A leucine on a helix of the target, a PilT domain protein from Bacillota, lies where two loops of the starting nanobody meet. Its hydrophobic side chain shares the site with a mixture of nonpolar, amide and charged residues.

Target sequence: MTIADFLKVYKKIGFDTNIFIAVFAQEPIGARVLPIIDAVGNKETHEIWTSVLAFSECSVRPYREANWNALDQVKLMFQMPNLTAYHIDEEIAEEAAKLRAAYNVKMPDALIAATAIVKGADVLLTNDYELSAIREISVVRLDELCQ

Starting nanobody: QVQLVESGGGLVQAGGSLRLSCAASGRTSSIKLMGWFRQAPGKEREIVGAIGNKSSPTYYADSVRGRVTISRDYAQNTVYLQMNSLKPEDTAVYYCAAARRFRFFLLEDPEAYDYWGQGTQVTVSS

The predicted pose of the binder on its target:
Amino acid sequence: MTIADFLKVYKKIGFDTNIFIAVFAQEPIGARVLPIIDAVGNKETHEIWTSVLAFSECSVRPYREANWNALDQVKLMFQMPNLTAYHIDEEIAEEAAKLRAAYNVKMPDALIAATAIVKGADVLLTNDYELSAIREISVVRLDELCQ
Amino acid sequence: QVQLVESGGGLVQAGGSLRLSCAASGRTSSIKLMGWFRQAPGKEREIVGAIGNKSSPTYYADSVRGRVTISRDYAQNTVYLQMNSLKPEDTAVYYCAAARRFRFFLLEDPEAYDYWGQGTQVTVSS
């Protein structure tokens, strides 16, 4: 699937933490995310839906290293137009428990996937192979997207 | 299509404060990011800080972090740079810049900005 075809099919895109990390760490595969971010924040034709947990996870290394420029970039990303970082409420927490029970995914991953499911995202974008087993939402791995 | 006009530059003693203003006019709704740059004699233009289209957050270069604050007045389409604890090395021409596209990792790159003011001189005497 090309990135262009992905953007034609999916409008409300759930982001796993590792997608944000691929961008911030400037990993080669993170380049595939940049057109998606442009569609969300600049063209405003798409949305990113994620959890406040992803903000927390992205902020750990900047705080640990006292890298305030990196922290500023994380904060700017999470305030981008059409990006929503949802709070974790009881409905999301219960869905996360069901996902962990069914698929044995780690609780942080389960909470992020549960957020996308409960809020009704069109797809969950992830770099984690284990999340592909989740059937409650369409899951696309970043390595399945080509330019 | 966007005009940027800086003001508030001048001569100030070390340890002093100065507030720069950047008034934007024209098609300002197309702006995603505004920034402040400075250029000292014989040096390349460098980022001071940037502010997004939302009321927060902001980005600051390490060399000025803790001494400067960027803010916006949306009603007047104006961005401010408050500079405190000024040092002689802060002497430069300060430029306001605006970008139509928000590009991560390019906040410090002058080529990422589409519109520029003419600059205002800040001189910090010892």

Every structure here is a computed model, and every outcome is a prediction drawn from such models rather than a measurement. Numbering runs sequentially along each chain and follows no antibody scheme.

That leucine, Leu76, initially touches the binder's Pro57 in CDR2 and Phe102 and Phe104 in CDR3. Elsewhere, the binder's Lys32, Arg65 and Arg101 form salt bridges with the target's Glu44, Asp72 and Asp38, respectively. Each trial mutates the working design, the best so far, and is compared with it.

## Trial 1: F105L

Given F105L, predicted binding stays level. In CDR3, Phe105 rests against the target's Val23, Phe24 and Gln26, and leucine keeps Val23 and Gln26. The aromatic ring therefore seems dispensable, but the mutation is not adopted.

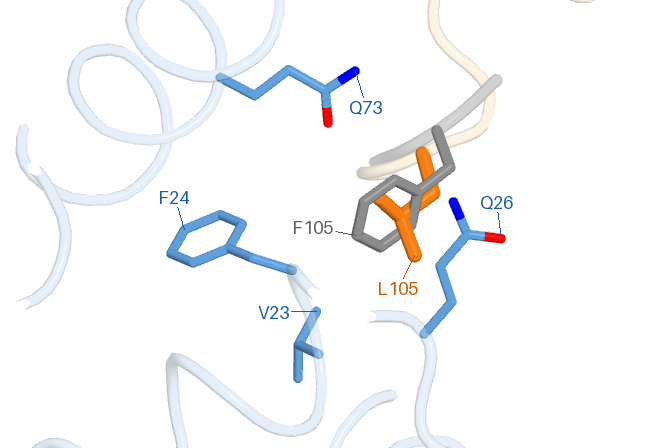
F105L, with the old side chain gray, the new one orange, and the target's Val23, Phe24, Gln26 and Gln73 blue. Dashes in these pictures mark polar contacts in a single prediction; the text counts only contacts that most of the models share.

## Trial 2: G52L, Y59H, F104Y

The computed verdict on G52L, Y59H and F104Y is detrimental. In CDR2, Gly52 grazes the target's Leu76 and Tyr59 lies along Asn69, Asp72 and Gln73. The binder's Phe104 sits against Ile37, Leu76 and Met77, a nonpolar patch that may disfavor a hydroxyl. The variant cannot be placed reliably, however, and the cause stays open.

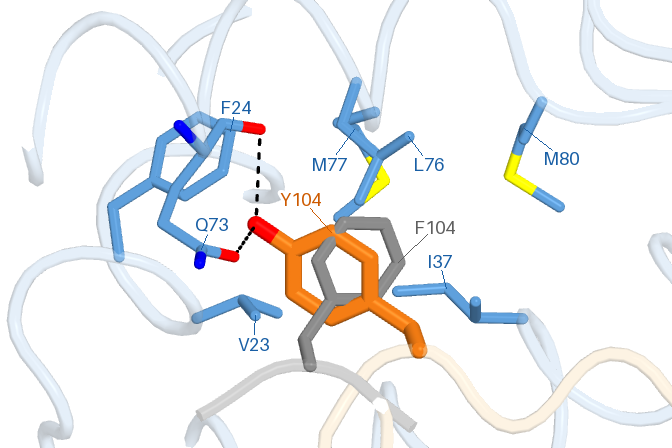
F104Y among target residues including Ile37, Leu76 and Met77.

## Trial 3: S56F, R101Y

After S56F and R101Y, predicted binding is far worse than that of the working design. The binder's Ser56, which only brushes Gln79, becomes bulky, and Arg101 loses the charge that pairs with the target's Asp38. Either could matter, and no dependable model of the complex emerges.

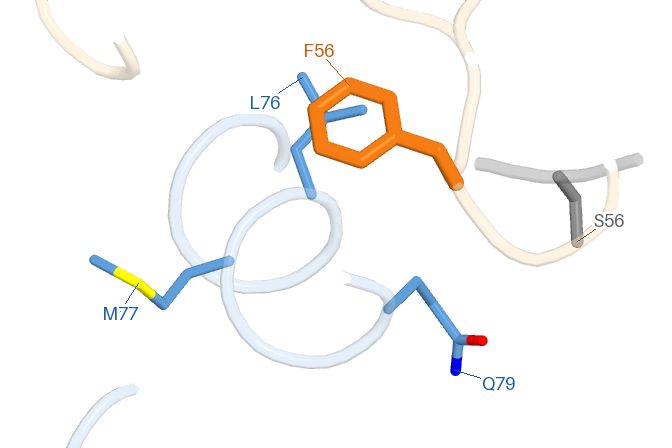
S56F laid onto the earlier design's pose, beside the target's Leu76, Met77 and Gln79.

## Trial 4: Y59W, F102Y, F104D

Y59W, F102Y and F104D make for a far worse predicted binder, with no settled orientation. Larger side chains replace Tyr59 and Phe102, whose backbone hydrogen-bonds to the target's Asn42. The chief chemical suspect is Asp104, which would bring a charge to the nonpolar patch, though it is not tested alone.

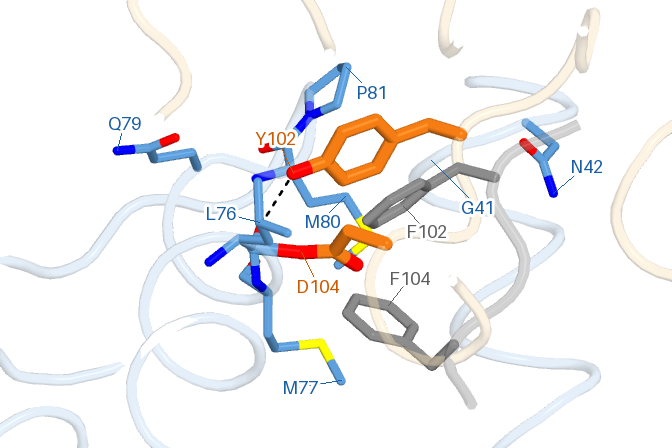
F102Y and F104D near the target's Asn42, Leu76, Met77 and Met80.

## Trial 5: K32R, F102L, F105Y

K32R, F102L and F105Y read as a loss in predicted affinity. Arginine keeps the CDR1 charge facing the target's Glu44 but alters its reach, leucine removes a ring from Leu76, and tyrosine adds a hydroxyl near Val23. The new contacts are too uncertain to separate these effects.

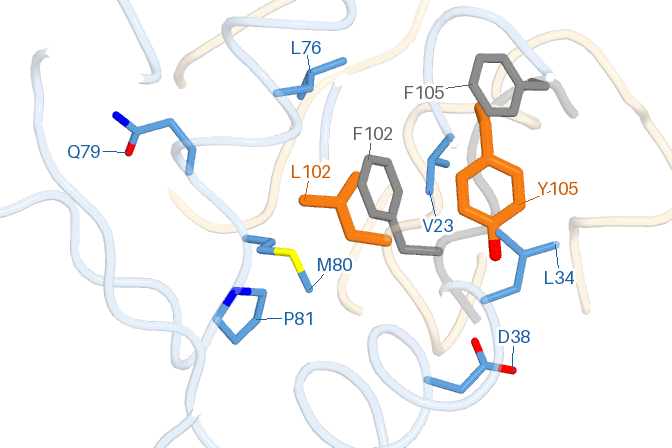
F105Y and F102L with the target's Val23, Leu34, Leu76 and Met80.

## Trial 6: Y59R, F104R, F105L

Y59R, F104R and F105L greatly weaken modelled binding and leave the binder's placement unresolved. Since F105L alone is tolerated, suspicion falls on the arginines, which replace the rings lying against the target's Gln73 and Met77 with flexible, charged side chains.

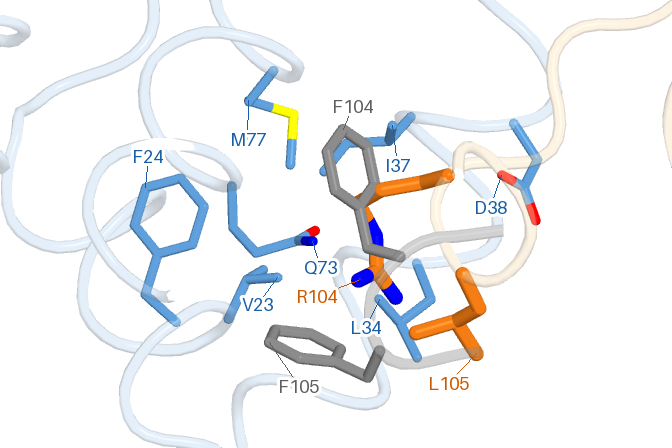
F104R and F105L facing the target's Val23, Phe24, Ile37 and Met77.

## Trial 7: F104L, F105L, A112L

Given F104L, F105L and A112L, predicted binding drops steeply, and no trustworthy arrangement is found. Ala112 in CDR3 has no steady target contact to lose. Leucine at 104 may cover the target's nonpolar patch less well than phenylalanine, although an indirect effect of Leu112 remains possible.

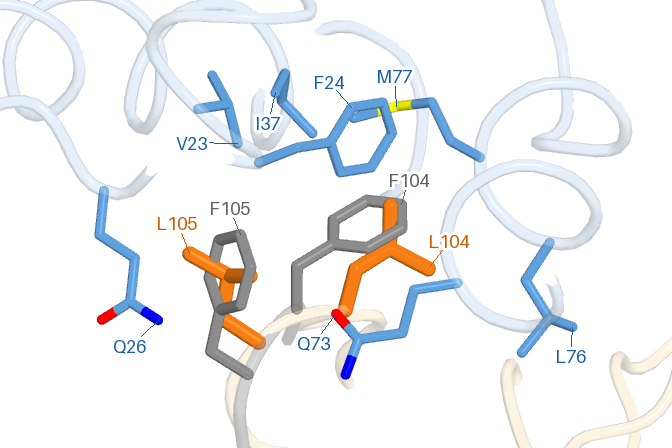
F104L and F105L beside the target's Phe24, Ile37, Leu76 and Met77.

## Trial 8: K32R, G52Q

The computed verdict on K32R and G52Q is strongly detrimental, so the starting nanobody remains the working design. Glutamine may crowd the space between the binder's Gly52 and the target's Leu76, or arginine may pair less well with Glu44. Without a reliable complex, both ideas are conjecture.

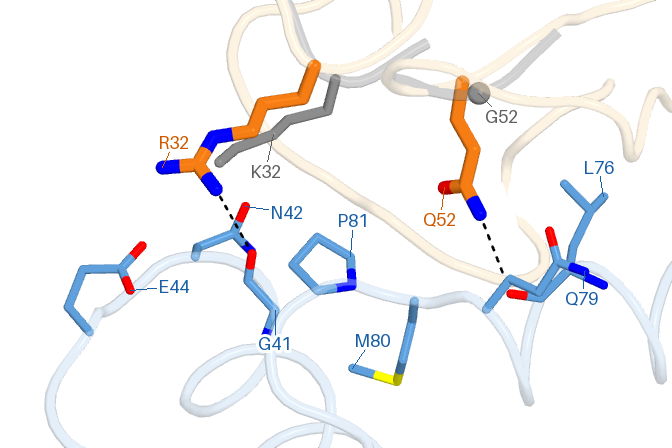
K32R and G52Q with the target's Asn42, Glu44, Leu76 and Gln79.

## Trial 9: P57A

After P57A, predicted binding is far better than that of the working design. Proline touches the target's Lys75, Leu76 and Gln79. Alanine gives up Lys75, keeps the others and adds a hydrogen bond from its backbone to Gln79. Proline has no backbone NH and restricts a loop's shape, so lifting those limits plausibly permits the new bond. P57A is carried forward.

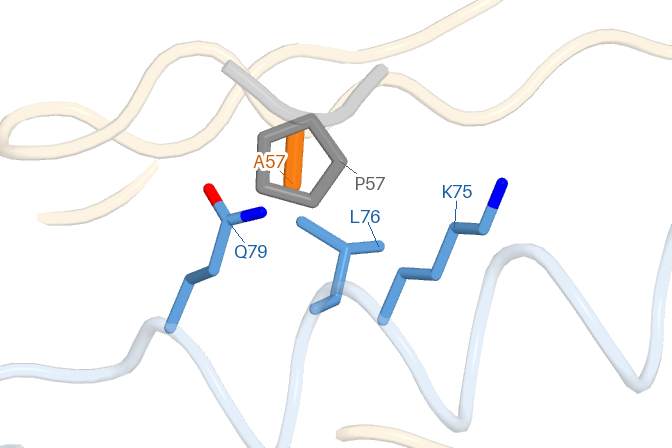
P57A against the target's Lys75, Leu76 and Gln79.

## Trial 10: S56D, F102Y, F105L

S56D, F102Y and F105L make for an essentially unchanged binder in the prediction. Tyr102 keeps the old contacts, adds a hydrogen bond to the backbone of the target's Leu76, and reaches Met80 and Pro81. The binder's Leu107 also settles onto Leu76. Asp56 stays marginal, while Leu105 only skims the surface, perhaps offsetting the gains. None of the mutations is kept.

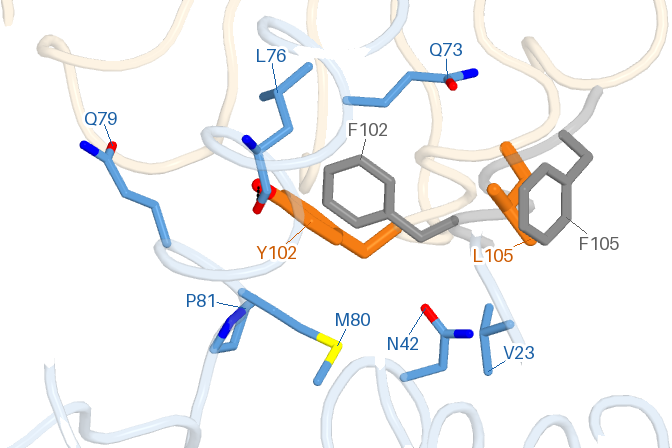
F102Y and F105L near the target's Val23, Asn42, Leu76, Met80 and Pro81.

## Trial 11: S55L

S55L reads as a loss in predicted affinity and is dropped. At this CDR2 position, serine and leucine both lean on the target's Gln79, and the variant even gains contacts from Phe102 to Pro81 and from the Phe104 backbone to Gln73. The contacts do not explain the loss.

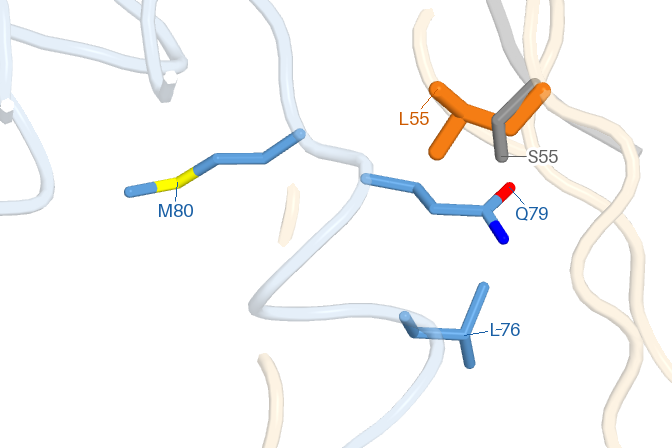
S55L beside the target's Leu76, Gln79 and Met80.

## Trial 12: F102Y, F105L, L107V

F102Y, F105L and L107V strengthen modelled binding, and all enter the working design. Tyr102 again bonds to the backbone of the target's Leu76, presumably through its hydroxyl, and extends to Met80 and Pro81. Leu105 retains Phe24 and bonds through its backbone to Gln73, while Val107 rests on Leu76, which Leu107 only grazed. Comparison with trial 10 suggests that the difference lies in having Val107, lacking Asp56, or both.

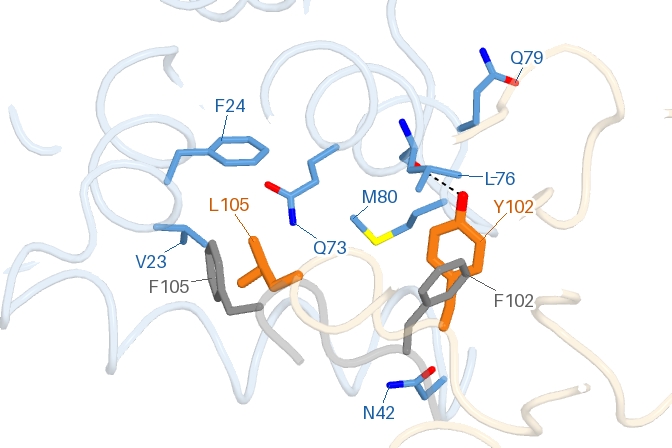
F102Y and F105L with the target's Phe24, Asn42, Gln73, Leu76 and Met80.

## Trial 13: G52Y, Y59F, L105N

Given G52Y, Y59F and L105N, predicted binding drops sharply. Phe59 preserves the contacts of tyrosine, but Asn105 loses its hold on the target's Phe24 and Gln73. Tyr52 presses onto Leu76 and Gln79, while Tyr102 loses its bond and packing with Leu76 and the Lys32 salt bridge disappears. Bulk at 52 may displace better interactions, though this trial cannot isolate it.

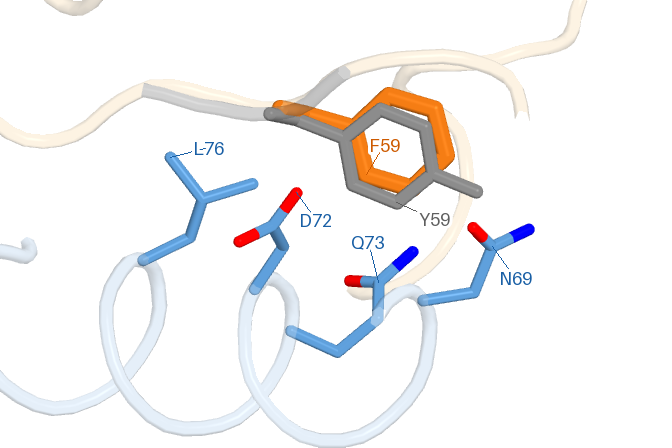
Y59F along the target's Asn69, Asp72, Gln73 and Leu76.

## Trial 14: G52L

The computed verdict on G52L alone is detrimental, and glycine stays. Leucine gains contact with the target's Leu76 and Gln79, but the binder's Phe104 and Val107 both lose Leu76, and Leu105 shifts from Phe24 to Gln26. A large side chain here appears to compete with CDR3 for the same surface, consistent with the earlier variants at 52.

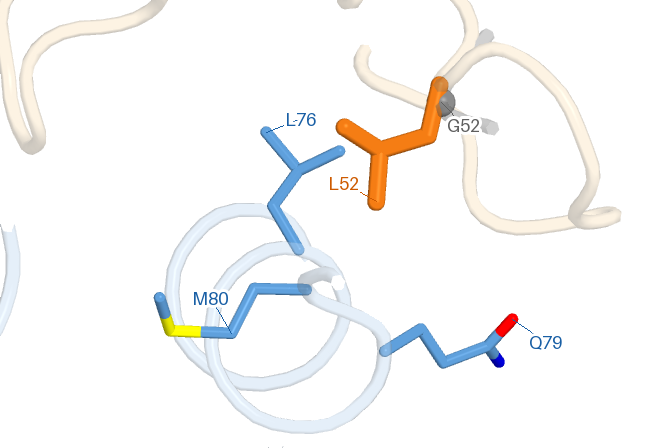
G52L next to the target's Leu76, Gln79 and Met80.

## Trial 15: S56D, R103D

After S56D and R103D, predicted binding is better than that of the working design, and both are kept. In CDR3, Arg103 has no stable partner, whereas the shorter aspartate hydrogen-bonds to the target's Asn42, whose amide suits a carboxylate. Position 56 has no steady contact before or after, and Leu105 slips off Phe24. The new bond is a plausible cause, but the mutations are not tested separately.

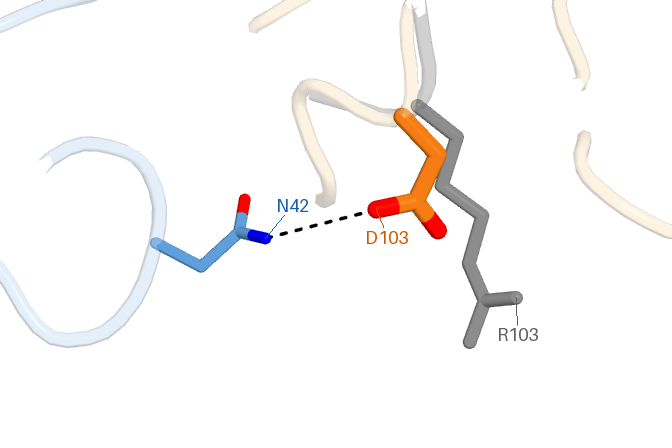
R103D beside the target's Asn42.

## Trial 16: S55I, Y102F, F104L

S55I, Y102F and F104L make for a far worse predicted binder. Ile55 still meets the target's Gln79. Phe102, lacking the hydroxyl, loses the bond to the Leu76 backbone along with Gln79 and Pro81, and Leu104 trades Ile37 for Phe24 and Gln73. The binder's Asp103 and Val107 also lose their partners, suggesting a disturbance across CDR3.

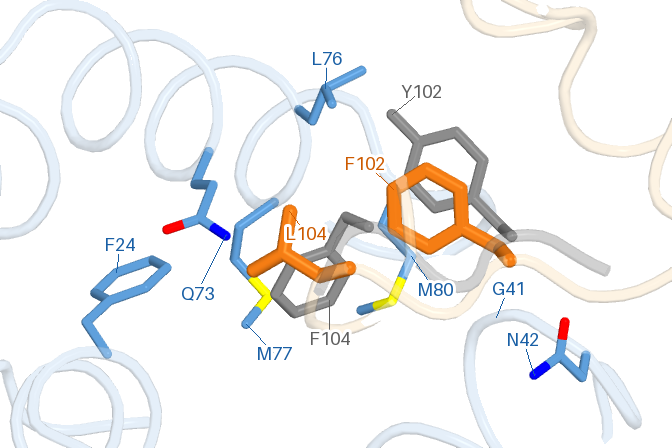
Y102F and F104L among the target's Phe24, Asn42, Leu76, Met77 and Met80.

## Trial 17: R101Q, Y102D, L105F

R101Q, Y102D and L105F read as a large loss in predicted affinity, with no credible pose. Glutamine cannot form the salt bridge to the target's Asp38, and aspartate puts a charge where a ring covered Leu76, Met80 and Pro81. These seem likelier causes than restoring phenylalanine at the loosely engaged position 105.

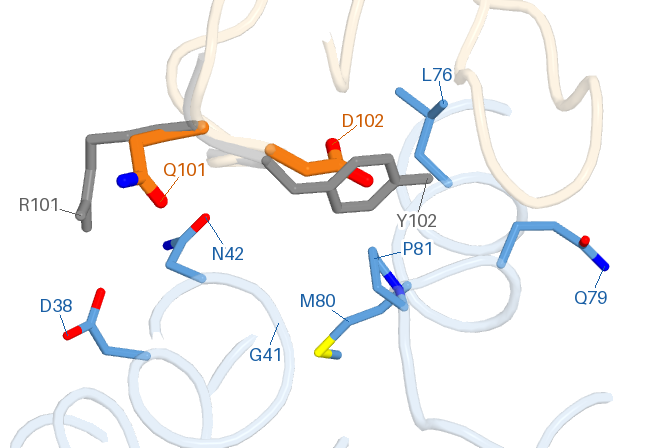
Y102D and R101Q laid onto the earlier design's pose, near the target's Asp38, Asn42, Leu76 and Met80.

## The resulting design

The best design is that of trial 15, carrying S56D, P57A, F102Y, R103D, F105L and L107V. It is predicted to bind far better than the starting nanobody, and its interface is modelled with confidence.

Final sequence: QVQLVESGGGLVQAGGSLRLSCAASGRTSSIKLMGWFRQAPGKEREIVGAIGNKSDATYYADSVRGRVTISRDYAQNTVYLQMNSLKPEDTAVYYCAAARRYDFLLVEDPEAYDYWGQGTQVTVSS

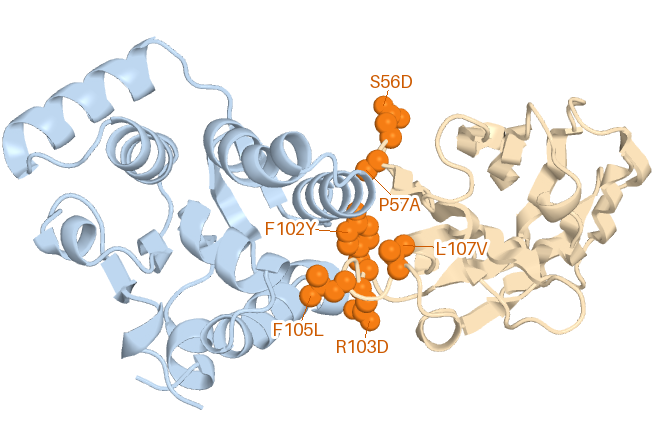
The whole final complex, with the target pale blue, the binder pale orange and the side chains that differ from the start as orange spheres.

The predictions favor a binder that surrounds the target's Leu76 without crowding it. The clearest preference is alanine over proline at 57. In CDR3, the favored combination has tyrosine at 102 to cover Met80 and Pro81 and bond to the Leu76 backbone, aspartate at 103 for Asn42, phenylalanine at 104 for Ile37, Leu76 and Met77, and a compact valine at 107. Position 105 accepts leucine or phenylalanine.

Around this core, the favored design retains an aromatic ring at 59, a backbone bond from Tyr60 to the target's Asp72, and positive charges at 32, 65 and 101 opposite Glu44, Asp72 and Asp38. The predictions argue against bulk at the binder's Gly52 and Ser55. They also argue, though only from combined mutations, against replacing Phe104, removing the charge at 101 or introducing one at 102.